Side-chain recognition between a minibinder and an RNase H domain

The target was an RNase H type-1 domain-containing protein from Amylolactobacillus, possibly represented here by a single domain.

Target sequence: MLIIKTDAAFDPVTKNASIAYVIQDFTSKRIIASNAKRINVQDNHQAEFEALIDALKYLIDHDLTESIIEILTDSKGLFLSIEKSYSKSYPAESQLITDLLSQFNLYYTKLISDKENKHAHRLAITALHKKKEDQ

The starting design was a minibinder of 90 residues: MTLEELLKKVEKFLEKLKENSNVEVDFEFFKGKGIISLKITVNINEGDEMRNYKLNVSYDEDDEDEEKKVKKLIKKFEKIVEINIKELRR

The site comprised a target strand running from Leu106 to Leu111, the preceding Asn105, nearby Ile68, and a helical face bearing Phe79 and Glu83. The binder met it mainly with its third strand and second helix. All structures and effects on binding described here are a prediction model's estimates, and none was measured. Each candidate was made from, and compared with, the best design so far, called the reference.

1. The edit p.Arg51Gly, in the binder's third strand, raised predicted affinity greatly. Arg51 had lain against the target's Lys110, placing two positive charges together, whereas glycine only grazed target Phe79, Thr109 and Lys110. Relief of repulsion probably explained the gain, which came even though binder Met50 lost touch with target Lys76. This candidate became the reference.

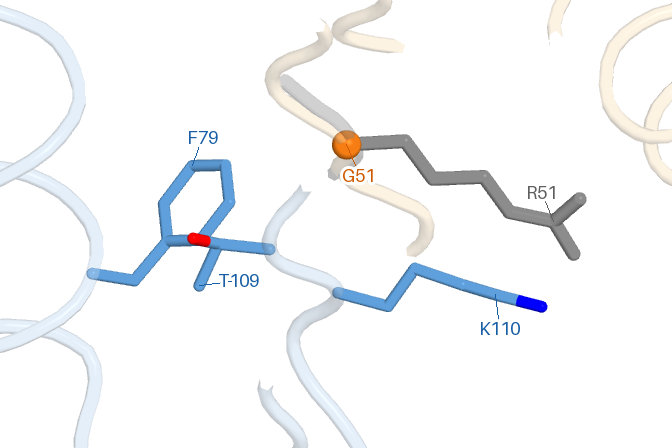
The p.Arg51Gly site, with the old side chain in gray, the new residue in orange, and target Phe79, Thr109 and Lys110 in blue. Dashes in these pictures mark polar contacts in a single prediction; only those that persist from model to model count as bonds in the text.

2. Combining p.Asn43Arg, p.Met50Tyr and p.Phe77Val left the candidate far behind in the prediction. In the reference, these binder positions had touched the target at Glu83, at Phe79 and Leu111, and at Leu106, respectively. The new complex could not be modelled reliably, and the damage could not be traced to any one edit.

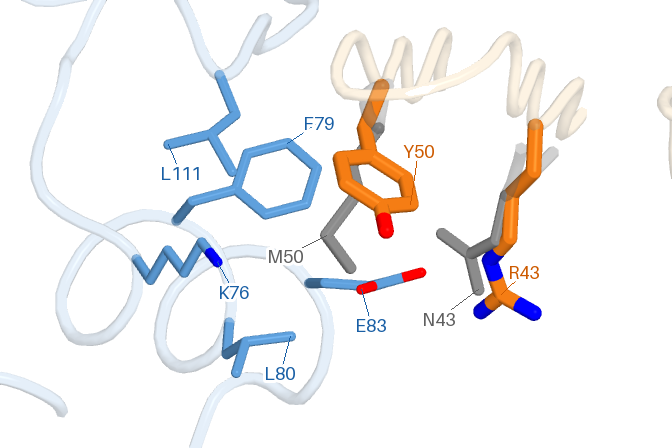
The edits p.Met50Tyr and p.Asn43Arg, with target Phe79, Glu83 and Leu111.

3. With p.Asn56Ala, in the third strand, predicted affinity held steady. Alanine kept the hydrogen bonds that asparagine had made to target Asn105. These used the binder's backbone, which probably made the side chain dispensable. The edit was not retained.

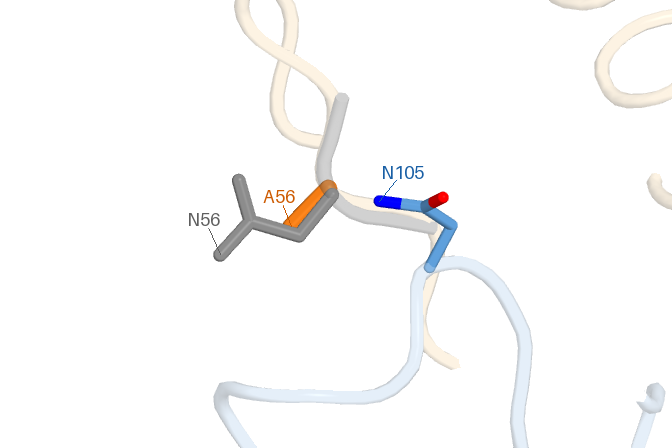
The edit p.Asn56Ala beside target Asn105.

4. The second-helix edit p.Phe77Leu was expected to hurt binding. Leucine still reached target Leu106, but binder Asn56 lost a hydrogen bond to target Asn105. The smaller side chain may have filled the space around Leu106 less well than the aromatic ring.

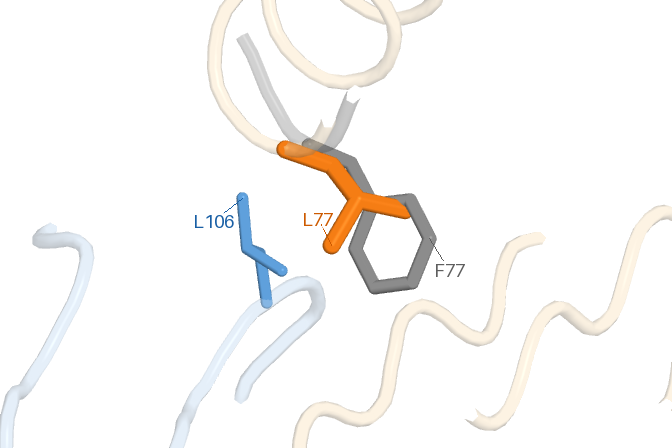
The edit p.Phe77Leu beside target Leu106.

5. For p.Leu73Asn, in the same helix, predicted affinity fell sharply. Leu73 had nestled against target Ile68, Asn105 and Leu106, while the candidate had no dependable binding arrangement. A polar amide was probably ill suited to this largely nonpolar patch, where it would give up water for few hydrogen-bond partners.

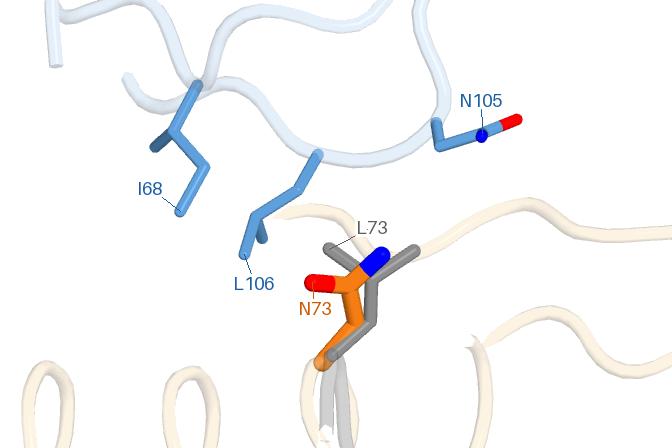
The edit p.Leu73Asn, with target Ile68, Asn105 and Leu106.

6. A candidate carrying p.Asn43Gln, p.Tyr53Leu and p.Ile80Ala came out far behind in the prediction. Binder Gln43 added a hydrogen bond to target Glu83, as did Lys54 to that residue's backbone, and Leu53 still met target Tyr108. In the helix, however, Ala80 lost isoleucine's contacts with target Leu106 and Tyr108. Reduced nonpolar coverage may have outweighed the new bonds, although no edit was isolated.

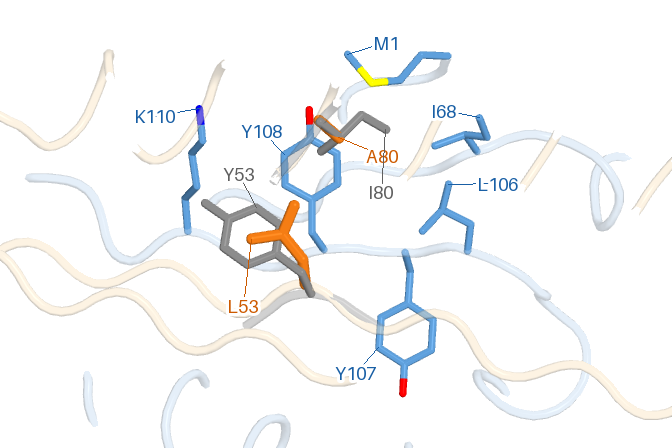
The edits p.Tyr53Leu and p.Ile80Ala, with target residues including Leu106 and Tyr108.

7. The edit p.Asn45Lys, in the second strand, made no appreciable difference to predicted affinity. A hydrogen bond to target Glu83 became a salt bridge, and binder Met50 regained target Lys76. Charge pairs at a surface often barely repay the cost of shedding water, which may have applied here. The reference stood.

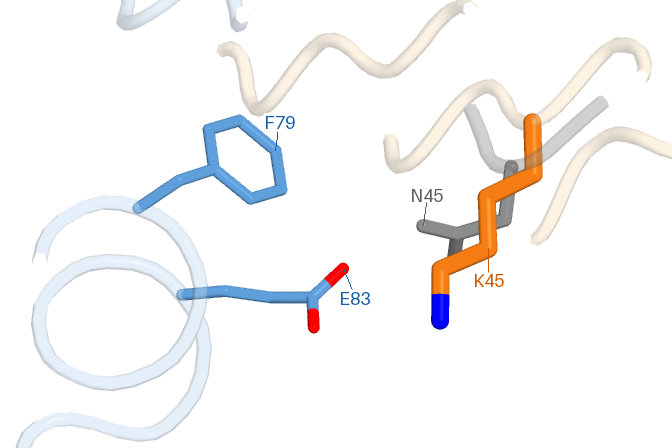
The edit p.Asn45Lys, with target Phe79 and Glu83.

8. Predicted affinity fell with p.Leu73Val. Valine kept contact with target Leu106 but no longer reached Ile68 or Asn105, and binder Asn56 lost a hydrogen bond to the latter. The penalty was milder than with asparagine, suggesting that this helix position needed both nonpolar character and the reach of leucine.

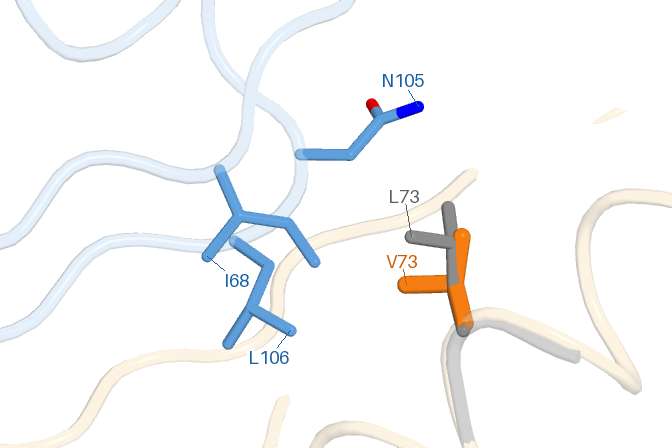
The edit p.Leu73Val, with target Ile68, Asn105 and Leu106.

9. Introducing p.Asn43Asp into the second strand left the candidate level with the reference in the prediction. Aspartate stayed against target Glu83, now bringing a like charge close to it. Water may have screened the repulsion, though the contacts did not explain the tolerance. The edit was not kept.

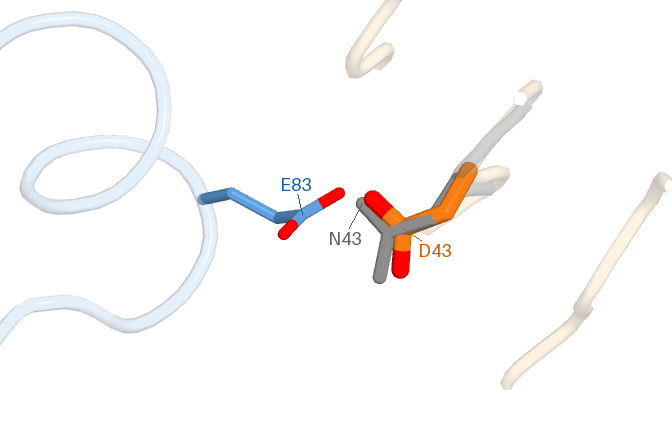
The edit p.Asn43Asp beside target Glu83.

10. Together, p.Leu55Val, p.Leu73Gly and p.Asn84Thr were expected to hurt binding severely. Both binder leucines had touched target Leu106, and Asn84 had hydrogen-bonded to target Lys110. No credible complex emerged. Removing the side chain at position 73 was a plausible cause, given the earlier single edits there, but the other two may have contributed.

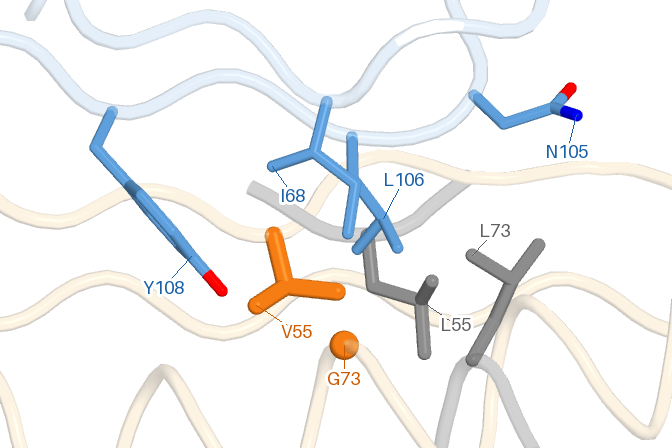
The edits p.Leu73Gly and p.Leu55Val, with target Ile68, Asn105, Leu106 and Tyr108.

11. With p.Tyr53Ile, p.Ile80Thr and p.Asn84Met, predicted affinity declined. All three new side chains touched target Tyr108, but position 80 lost target Leu106 and position 84 lost its hydrogen bond to target Lys110. Binder Glu87 also came near the like-charged target Glu70. New contacts between binder Lys54 and target Glu83 apparently did not offset these changes.

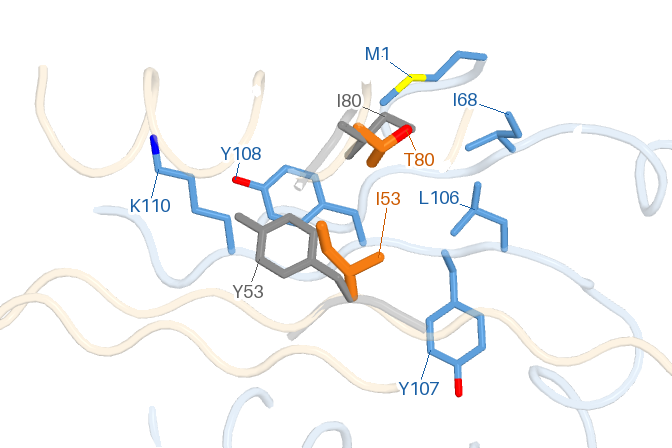
The edits p.Ile80Thr and p.Tyr53Ile, with target residues including Leu106, Tyr108 and Lys110.

12. The third-strand edits p.Met50Gln, p.Tyr53Val and p.Asn56Trp produced a large fall in predicted affinity. Gln50 kept its backbone bond to target Leu111 and its contact with Phe79, but no longer lay against Leu111. Val53 and Trp56 retained their partners. Elsewhere, binder Val57 and Leu73 lost target Asn105 and Leu106, respectively, and Asn84 switched from target Lys110 to Tyr108. The fit seemed to have loosened broadly, with no single edit identifiable as the cause.

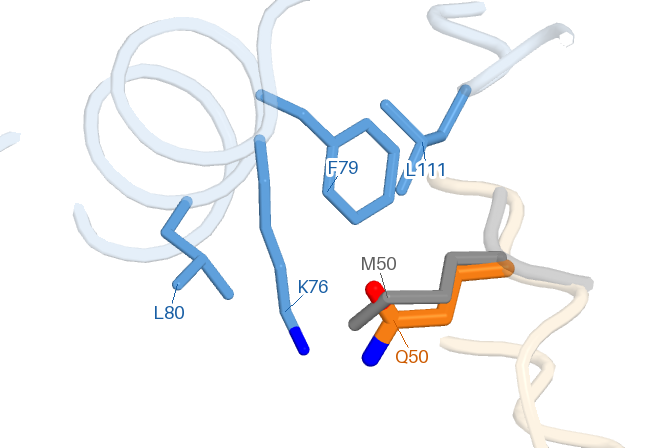
The edit p.Met50Gln, with target Lys76, Phe79, Leu80 and Leu111.

13. The charge reversal p.Glu19Lys, in the first helix, was neutral in the prediction. Neither side chain made lasting contact with the target, so the position probably lay too far away to matter. The reference was unchanged.

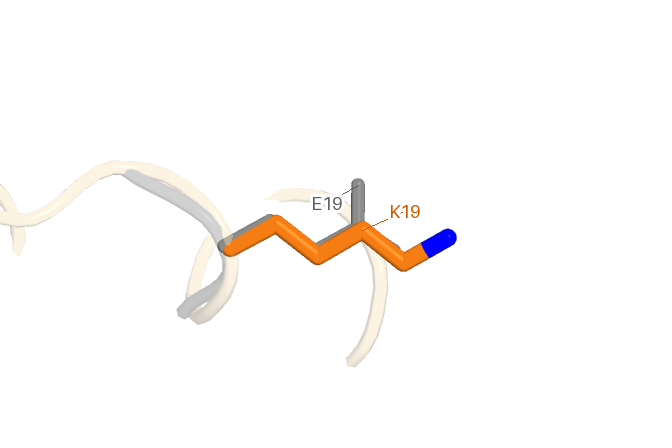
The edit p.Glu19Lys, with no target residue near enough to be drawn.

14. The set p.Asn45His, p.Tyr53Gln and p.Lys54Val left predicted affinity about where it was. His45 preserved the hydrogen bond to target Glu83 and added close contact, while Gln53 still met target Tyr108. Val54 lost lysine's bond to the backbone of target Ile82 but stayed paired with Tyr107. Binder Met50 and Asn84 gained contacts with target Lys76 and Tyr108, respectively. Either the edits were each tolerated or their effects cancelled, and none was adopted at this point.

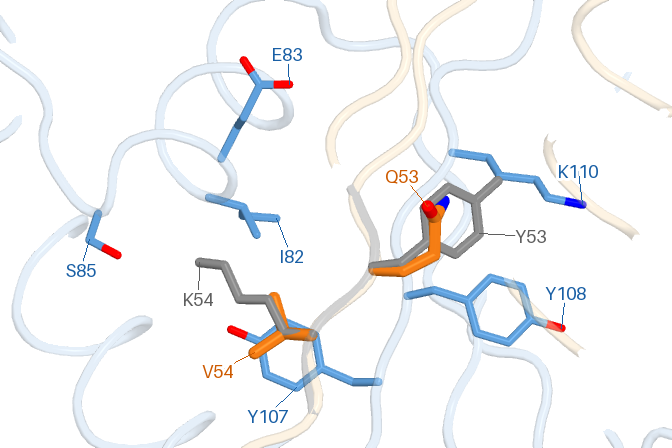
The edits p.Lys54Val and p.Tyr53Gln, with target residues including Ile82, Tyr107 and Tyr108.

15. The candidate with p.Val57Trp, p.Phe77Leu and p.Glu87Leu finished far behind in the prediction. Trp57 and Leu77 still touched target Asn105 and Leu106, respectively, but Leu87 gave up glutamate's salt bridge to target Lys110, and binder Leu55 lost Leu106. Since p.Phe77Leu alone had cost less, the bulky tryptophan, the missing charge pair or both probably added to the penalty.

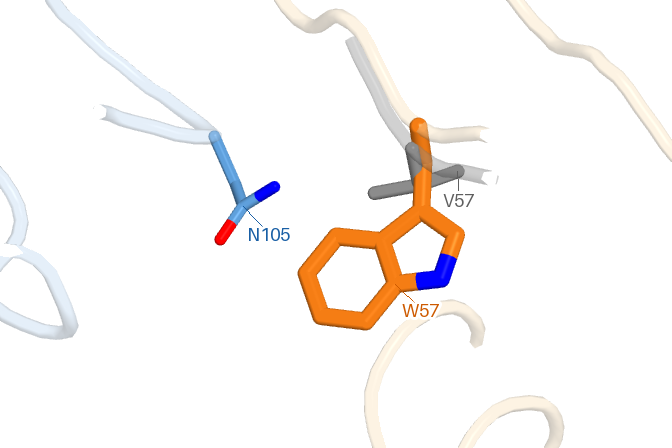
The edit p.Val57Trp beside target Asn105.

16. Predicted affinity dropped steeply with p.Met50Trp, p.Leu73Val and p.Phe77Trp. The original binder residues had covered target Phe79 and Leu111 at one end of the site, and Ile68, Asn105 and Leu106 at the other. The candidate could not be placed on the target with confidence. Valine had already been unfavorable alone, and the two large rings may have added crowding.

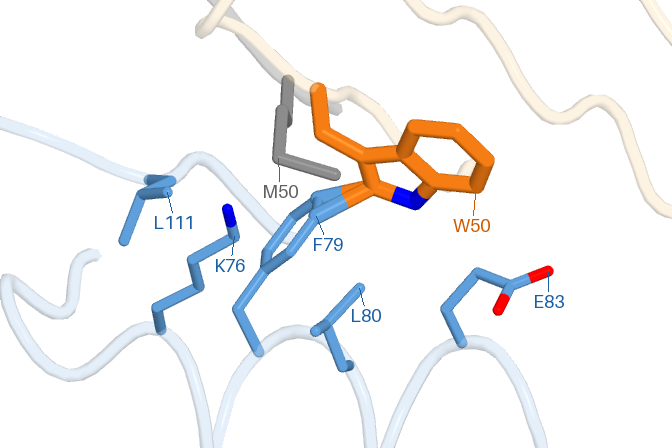
The edit p.Met50Trp, with target residues including Phe79 and Leu111.

17. The combination of p.Asn45His, p.Glu49Phe and p.Lys76Thr came out ahead in the prediction. His45 again both hydrogen-bonded to and rested against target Glu83. In the third strand, Phe49 lay along target Lys110, where glutamate had made no stable contact. In the helix, Thr76 kept target Ile68 and added Leu106, while binder Met50 gained target Lys76 and Leu80. Broader nonpolar contact was a plausible explanation, though the credit could not be divided. This candidate became the reference, carrying all three edits forward.

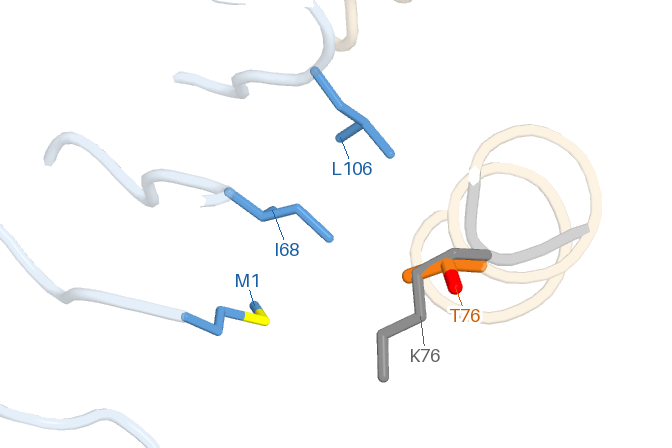
The edit p.Lys76Thr, with target Met1, Ile68 and Leu106.

18. Repeated on the new reference, p.Asn43Asp neither raised nor lowered predicted affinity appreciably. Aspartate again sat against target Glu83 despite their shared charge, supporting the inference that this contact was forgiving. Asn43 was kept.

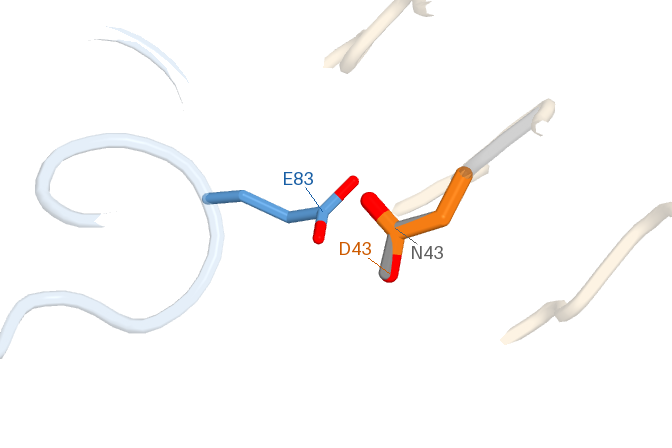
The edit p.Asn43Asp next to target Glu83.

19. The edits p.Lys54Glu, p.Leu55Asn and p.Phe77Leu were together expected to hurt binding greatly. Binder Lys54 had paired with target Tyr107, and Leu55 and Phe77 had both touched target Leu106. No trustworthy complex was obtained. Making one partner of Leu106 polar while shrinking another probably weakened that cluster, although the charge reversal could also have mattered.

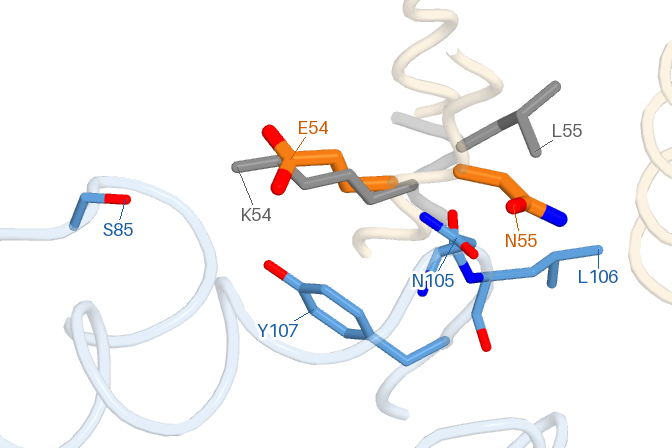
The edits p.Lys54Glu and p.Leu55Asn laid onto the reference's pose, with target Ser85, Asn105, Leu106 and Tyr107.

The best design overall was candidate 17, which carried p.Asn45His, p.Glu49Phe, p.Arg51Gly and p.Lys76Thr. Its interface was modelled with confidence, and its predicted affinity was far above that of the starting design.

Final sequence: MTLEELLKKVEKFLEKLKENSNVEVDFEFFKGKGIISLKITVNIHEGDFMGNYKLNVSYDEDDEDEEKKVKKLIKTFEKIVEINIKELRR

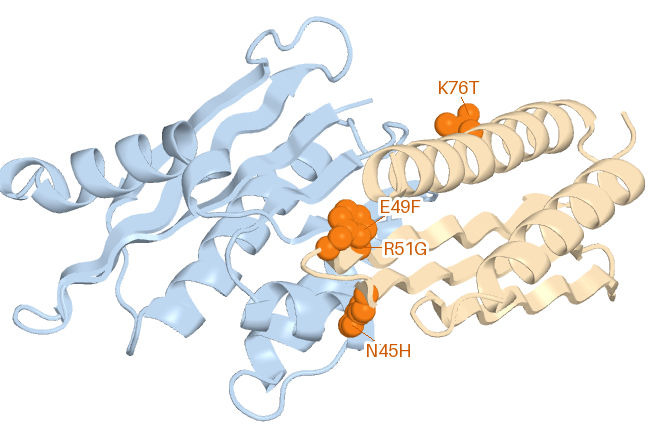
The final complex, with the target in pale blue, the binder in pale orange and the side chains that differ from the start as orange spheres.

The predictions favored a binder strand paired with the target's strand through the backbones of positions 50, 52, 54 and 56, supported by a nonpolar cluster around target Leu106. Single edits showed that the cluster was better served by leucine at binder position 73 than by a shorter or polar residue, and by phenylalanine at 77 than by leucine. Combined edits suggested, less firmly, keeping Leu55 and Ile80 in that cluster and the flexible, nonpolar Met50 against target Phe79 and Leu111.

Near target Lys110, the predictions strongly favored glycine over arginine at binder position 51, probably because it removed a positive charge. Asn84 and Glu87 offered that lysine polar partners, but were not tested alone. His45, Phe49 and Thr76 were favored as a group, while positions 19, 43 and 56 tolerated the single edits tried, and a salt bridge to target Glu83 brought no clear gain. The main things to avoid were a positive side chain beside Lys110, smaller or polar replacements for the large nonpolar residues around Leu106 and, more tentatively, bulky aromatic rings at binder positions 50 and 57.